Q: The target is a DUF493 domain-containing protein from Flexistipes.

Target sequence: MANRFDELMEFPSIYTFKIIGKNSGTFKKDVQNLKTEDREWEQTEALSKGDNYISFRLTTVIENSDELEYFYRHISKIRDLHFYV

Starting minibinder: SKLEELIEKAKKKIIELAKEKDSDDNSDFISSIQDEFIENLNPAEYPIFRKALDKILDEVLDILDD

This is the structural model for those sequences.
Amino acid sequence: MANRFDELMEFPSIYTFKIIGKNSGTFKKDVQNLKTEDREWEQTEALSKGDNYISFRLTTVIENSDELEYFYRHISKIRDLHFYV
Amino acid sequence: SKLEELIEKAKKKIIELAKEKDSDDNSDFISSIQDEFIENLNPAEYPIFRKALDKILDEVLDILDD
């Protein structure tokens, strides 16, 4: 993944990750493990109408482009993942 | 506008992938967006594009259950 975030954004930035996957214990655990203890996180959730899928919004302050790349790299490895932005 | 065209293209792709429900295919979507959109977006457009994608994904969540 090419890092153009320094060209597109100023840091620090309030940033919201949107992460959708199966409504499974595995997916939910992997999403919770993203939340590092060194900062504050806000989280909202929504279930699909059939309850088979779940969407998370995780919001935090991102200090620089290296941190943003770190989080995207870890999100991409989440099990039972379907979409993320 | 070019930004509106990019948003509509992304929406069509996300809906297509959601109907197939294949998680391996979905991971390539983010890489494709970065290749197509980030190289063509300026700093004023990027947050608008992200907000549009967030809304598209809200709509798609229920499609995954269809």

A: Every structure and every effect on binding discussed here is computed, not measured.

Q: What does D54S, in the binder's third helix, do?

A: Predicted binding is improved. The aspartate forms salt bridges with target K18 and R57, whereas serine hydrogen-bonds to K18, keeping the backbone hydrogen bond as well. Elsewhere, binder I30, L57 and L64 gain contacts with target F83, Y84 and H82, respectively. A small polar residue may let the helices settle better, offsetting the lost charge pairs. D54S joins the parent sequence.

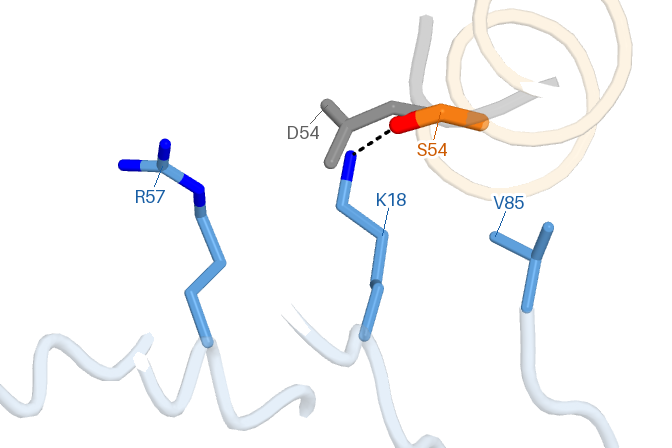
D54S beside target K18, R57 and V85, with the old side chain gray, the new one orange and target residues blue. Only one of the repeated predictions is pictured each time, with dashes for its possible hydrogen bonds; the discussion ignores those that don't recur across predictions.

Q: And L53Q, just before it in the binder?

A: This variant underperforms in silico. Both side chains rest against target V85, but glutamine brings a polar amide to a hydrocarbon partner, probably a poorer match. Binder R50 also loses its hydrogen bond to the V85 backbone. Leucine stays.

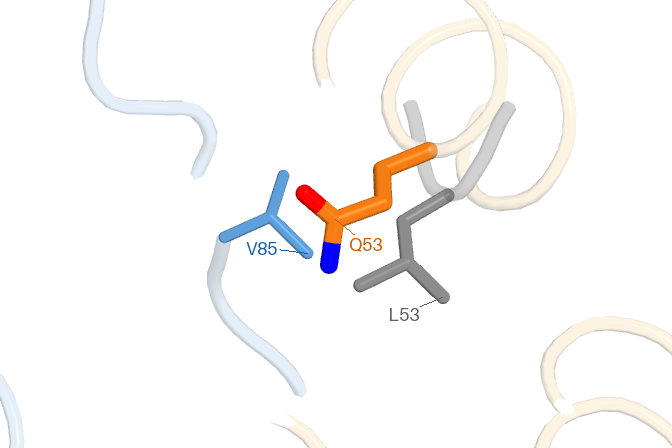
L53Q next to target V85.

Q: How does L61H fare, further along that helix?

A: Predicted binding is sharply reduced. Leucine nestles among target A46, S48, Y53, I54 and S55. Histidine hydrogen-bonds to the backbone of A46 and S48 but loses Y53 and I54. The new bonds apparently cannot pay for a polar ring displacing that nonpolar packing, and the swap is dropped.

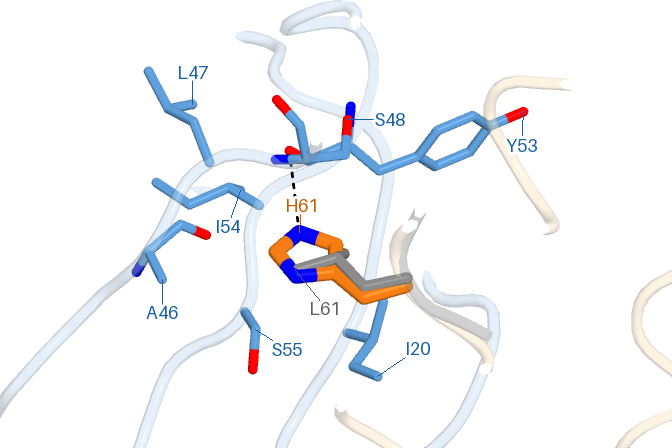
L61H among target I20, A46, L47, S48, Y53, I54 and S55.

Q: What happens with L57F, a turn earlier in the binder?

A: It underperforms in silico by a wide margin. Leucine fits against target I20, F83, Y84 and V85. Phenylalanine keeps I20 and F83, but exchanges Y84 and V85 for K18, I19, S55 and R57. Binder A18 and N26 also lose touch with F83. The ring seems too bulky to sit where leucine does, so L57 remains.

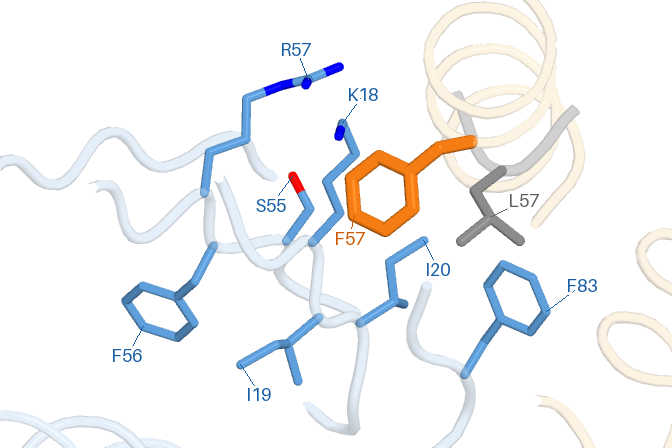
L57F with target K18, I19, I20, S55, F56, R57 and F83.

Q: What about L17D, in the binder's first helix?

A: Predicted binding is reduced. Leucine only grazes target F83, and aspartate makes fuller contact, but a carboxylate is a poor partner for that nonpolar ring. Binder I30 also loses target F83 and Y84, suggesting that the charge disturbs the surrounding hydrophobic cluster. The parent sequence stands.

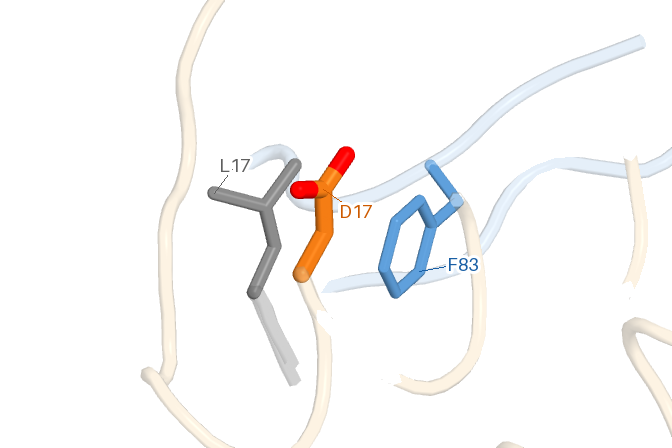
L17D near target F83.

Q: Back at binder position 57, how does L57K do?

A: It underperforms badly in silico. The prediction cannot place this variant on the target with confidence, so its contacts cannot be interpreted. Putting a charge where leucine meets target I20, F83, Y84 and V85 is probably costly. Together with L57F, this suggests the site needs both nonpolar chemistry and the right shape. Leucine is kept.

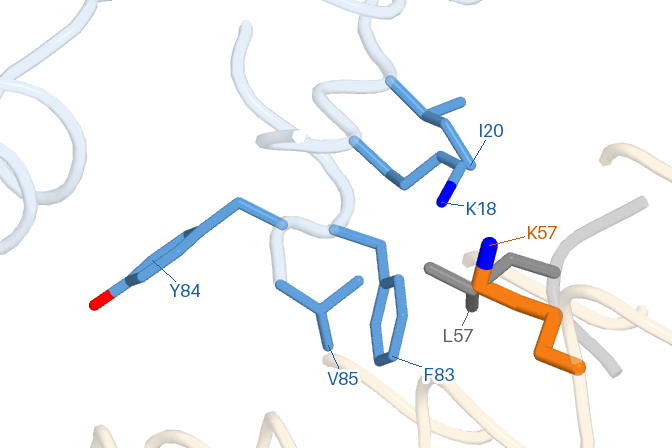
L57K with target K18, I20, F83, Y84 and V85.

Q: What comes of S27D, in the binder's second helix?

A: The swap reduces predicted binding. Serine lies against target L81, and its backbone hydrogen-bonds to the backbone of H82. Aspartate loses both interactions and merely brushes S76, H82 and Y84. Such a close approach likely leaves little room for a larger, charged group, and serine stays.

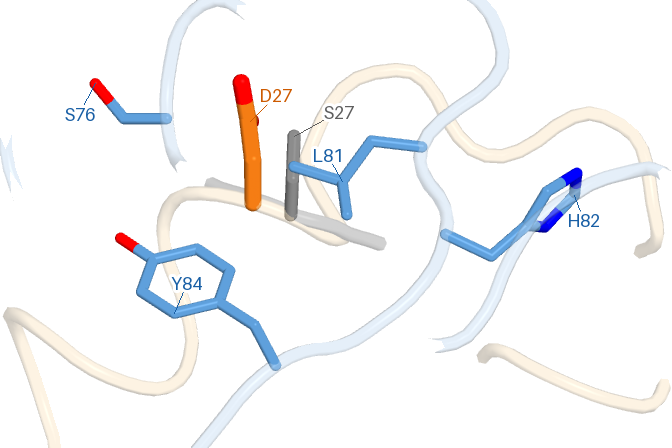
S27D near target S76, L81, H82 and Y84.

Q: How does L64I compare, near the binder's C-terminus?

A: It underperforms the parent sequence in silico. Leucine touches target Y53, H82 and F83, while isoleucine keeps Y53 and H82 but misses F83. The two are equally large, so branching closer to the backbone may be what costs the contact. L64 is retained.

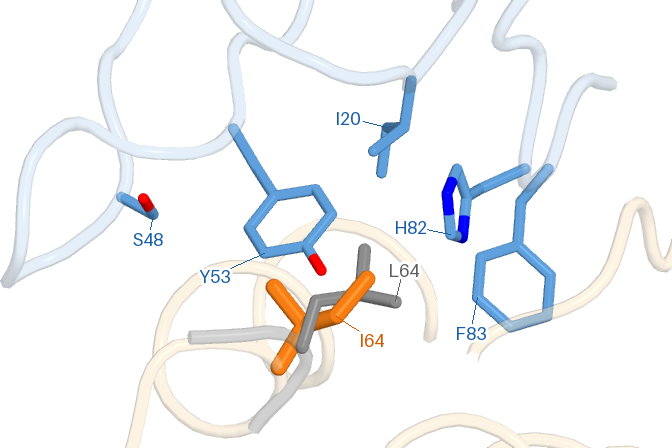
L64I among target I20, S48, Y53, H82 and F83.

Q: And S31D, in the binder's middle helix?

A: Predicted binding is reduced. Serine hydrogen-bonds to target Y84, and aspartate trades that for a salt bridge with target R4. Neighboring binder I30 also loses F83. The charge pair appears to be worth less than staying close to F83 and Y84, so the swap is left out.

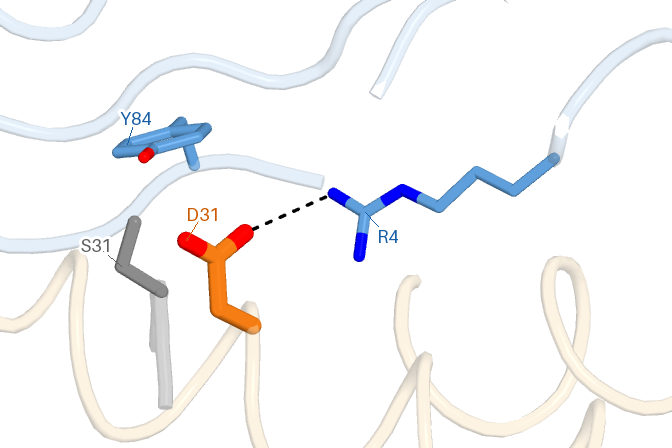
S31D with target R4 and Y84.

Q: What is the effect of Y46F, early in the binder's third helix?

A: The variant outperforms its parent sequence in silico. Tyrosine contacts target L8 and hydrogen-bonds to Y15. Without the hydroxyl that bond goes, but the ring now meets both F5 and L8. Binder I38 also gains target F5 and a backbone hydrogen bond to R4, and binder Q34 bonds to the Y84 backbone. A wholly nonpolar ring seems to suit this patch on the target's N-terminal helix. Y46F is carried forward alongside D54S.

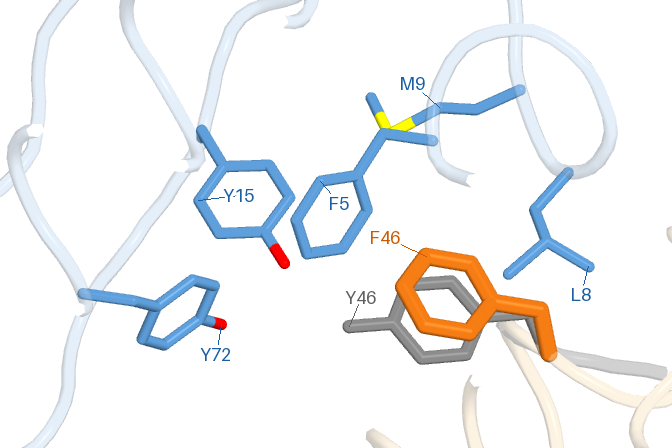
Y46F with target F5, L8, M9, Y15 and Y72.

Q: What if that binder position then takes F46K?

A: Predicted binding is greatly reduced. Lysine still touches target F5 and forms a salt bridge with E7, but gives up L8. Binder I38 and E39 lose their backbone hydrogen bonds to target R4. Both aromatic residues reach L8, and a flexible, charged chain is presumably a poor substitute. Phenylalanine stays.

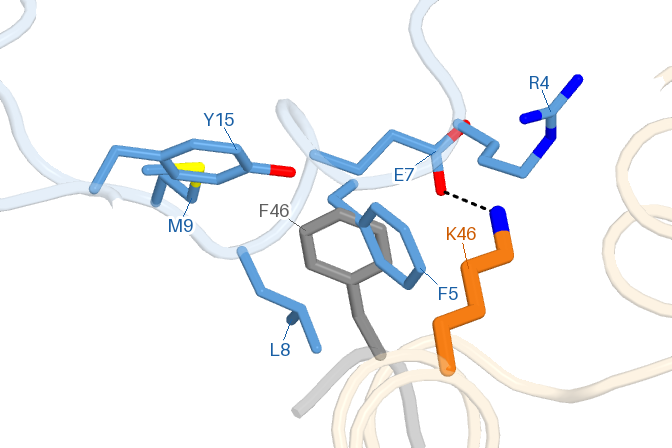
F46K with target R4, F5, E7, L8, M9 and Y15.

Q: How does D65P, the binder's penultimate residue, turn out?

A: It heavily underperforms in silico. Aspartate anchors a target loop, hydrogen-bonding to S48 and N52 and to the backbone of G50, D51 and N52. Proline is left with a backbone hydrogen bond to Y53. It has no polar side chain to replace that network and may also distort the helix end. D65 is kept.

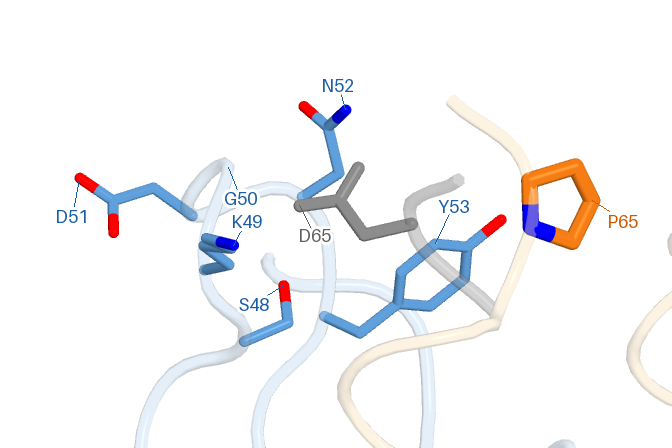
D65P beside target S48, K49, G50, D51, N52 and Y53.

Q: Returning to binder position 61, what does L61M give?

A: Reduced predicted binding. Methionine keeps leucine's contacts with target S48, Y53, I54 and S55, loses A46, and adds I20 and L47. The contacts alone do not explain the drop, though a more flexible side chain may cost more to hold in place. The parent sequence keeps leucine.

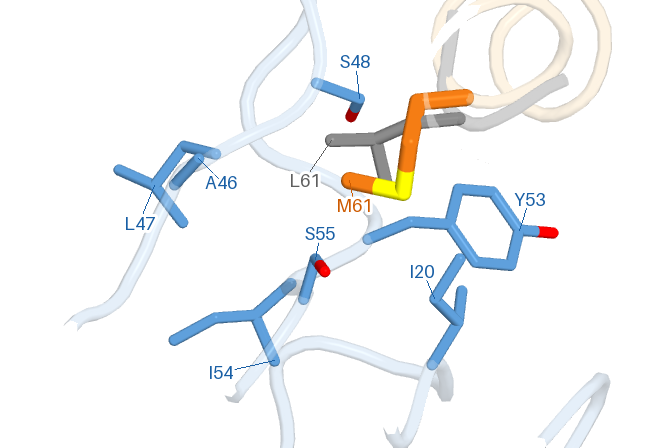
L61M among target I20, A46, L47, S48, Y53, I54 and S55.

Q: What about A18L, in the binder's first helix?

A: Predicted binding is much reduced. Alanine and leucine both touch target F83, but with leucine, binder S23 loses target D80 and H82, and binder N26 loses its hydrogen bond to H82. The added bulk probably pushes the start of the second helix away from the target. Alanine remains.

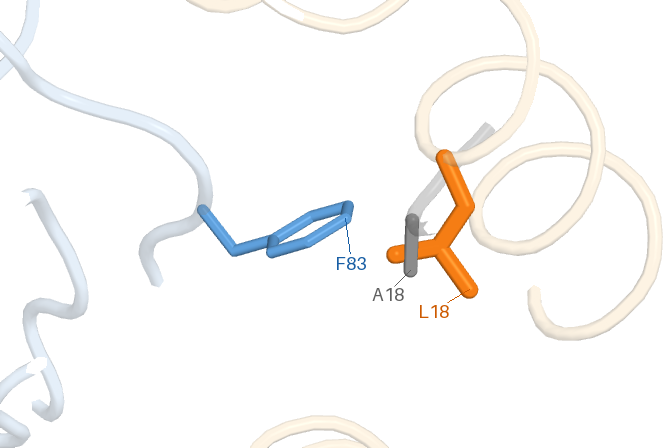
A18L against target F83.

Q: And changing binder S23 itself, with S23H?

A: This variant underperforms markedly in silico. Serine sits against target D80 and H82, while histidine touches only H82. Binder S27 loses its backbone pairing with H82, and binder L64 loses that residue too. The ring is likely too large for this close fit, and it is not adopted.

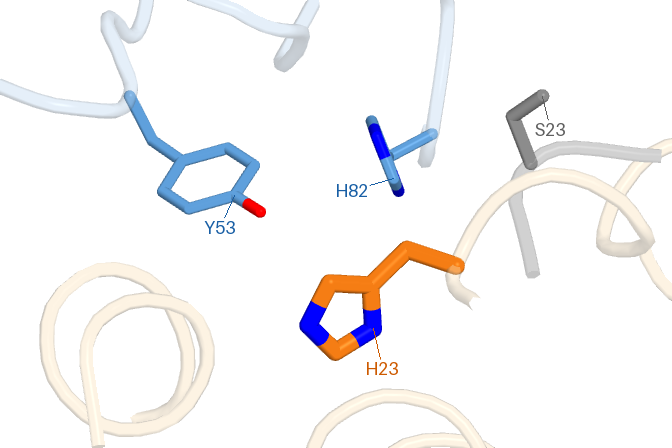
S23H near target Y53 and H82, with the old binder laid onto the new pose.

Q: What follows from D62K, in the binder's third helix?

A: A large reduction in predicted binding. Aspartate lies against target K49 and hydrogen-bonds to its backbone, whereas lysine hardly reaches it. Reversing the charge removes a hydrogen-bond acceptor and sets one lysine near another, which plausibly repels the loop. Aspartate stays.

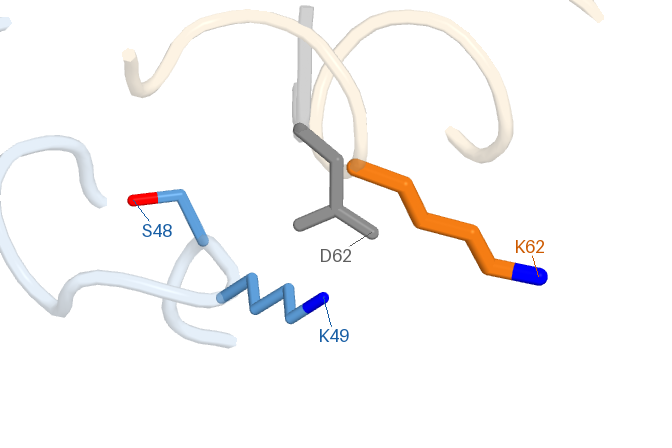
D62K beside target S48 and K49.

Q: How does L61F do in the binder?

A: Predicted binding is essentially unchanged. Phenylalanine keeps all of leucine's partners, target A46, S48, Y53, I54 and S55, and adds I20 and L47 to no clear benefit. Since this ring is tolerated, histidine's problem is more likely polarity than size, though methionine shows that hydrophobicity alone is not enough. Leucine is retained.

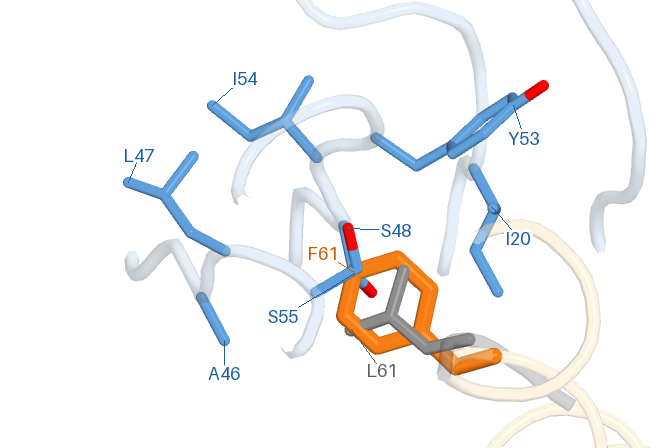
L61F among target I20, A46, L47, S48, Y53, I54 and S55.

Q: Which design comes out best overall?

A: The one carrying D54S and Y46F. It far outperforms the starting design in silico, and its interface is predicted with confidence.

Final sequence: SKLEELIEKAKKKIIELAKEKDSDDNSDFISSIQDEFIENLNPAEFPIFRKALSKILDEVLDILDD

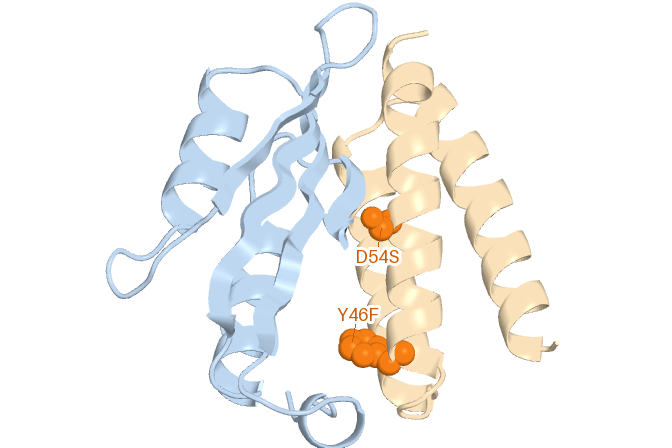
The whole final complex, with the target pale blue, the binder pale orange and the side chains that differ from the start as orange spheres.

Q: What does this target want from a binder?

A: The predictions favor well-fitted nonpolar side chains at the center. Binder L57, L53 and L64 cover the surface formed by target I20, Y53 and H82 through V85, with binder I14 and I30 also meeting F83. Binder position 61 takes leucine or phenylalanine against target Y53 and I54, and position 46 does best with phenylalanine against target F5 and L8.

Where the chains come close, small residues are favored: binder A18 by target F83, S23, S27 and S31 along target D80 to Y84, and S54 by target K18. Binder D62 and D65 supply hydrogen-bond acceptors for the target loop around K49 to N52. Binder R50 also bonds to target Y15 and Y72, though no swap tests it.

The predictions disfavor charged or polar groups in the hydrophobic patches, extra bulk at binder positions 18, 23 and 57, and losing the aspartates that hold the loop. A new salt bridge or hydrogen bond is not expected to help if it comes at the expense of that packing.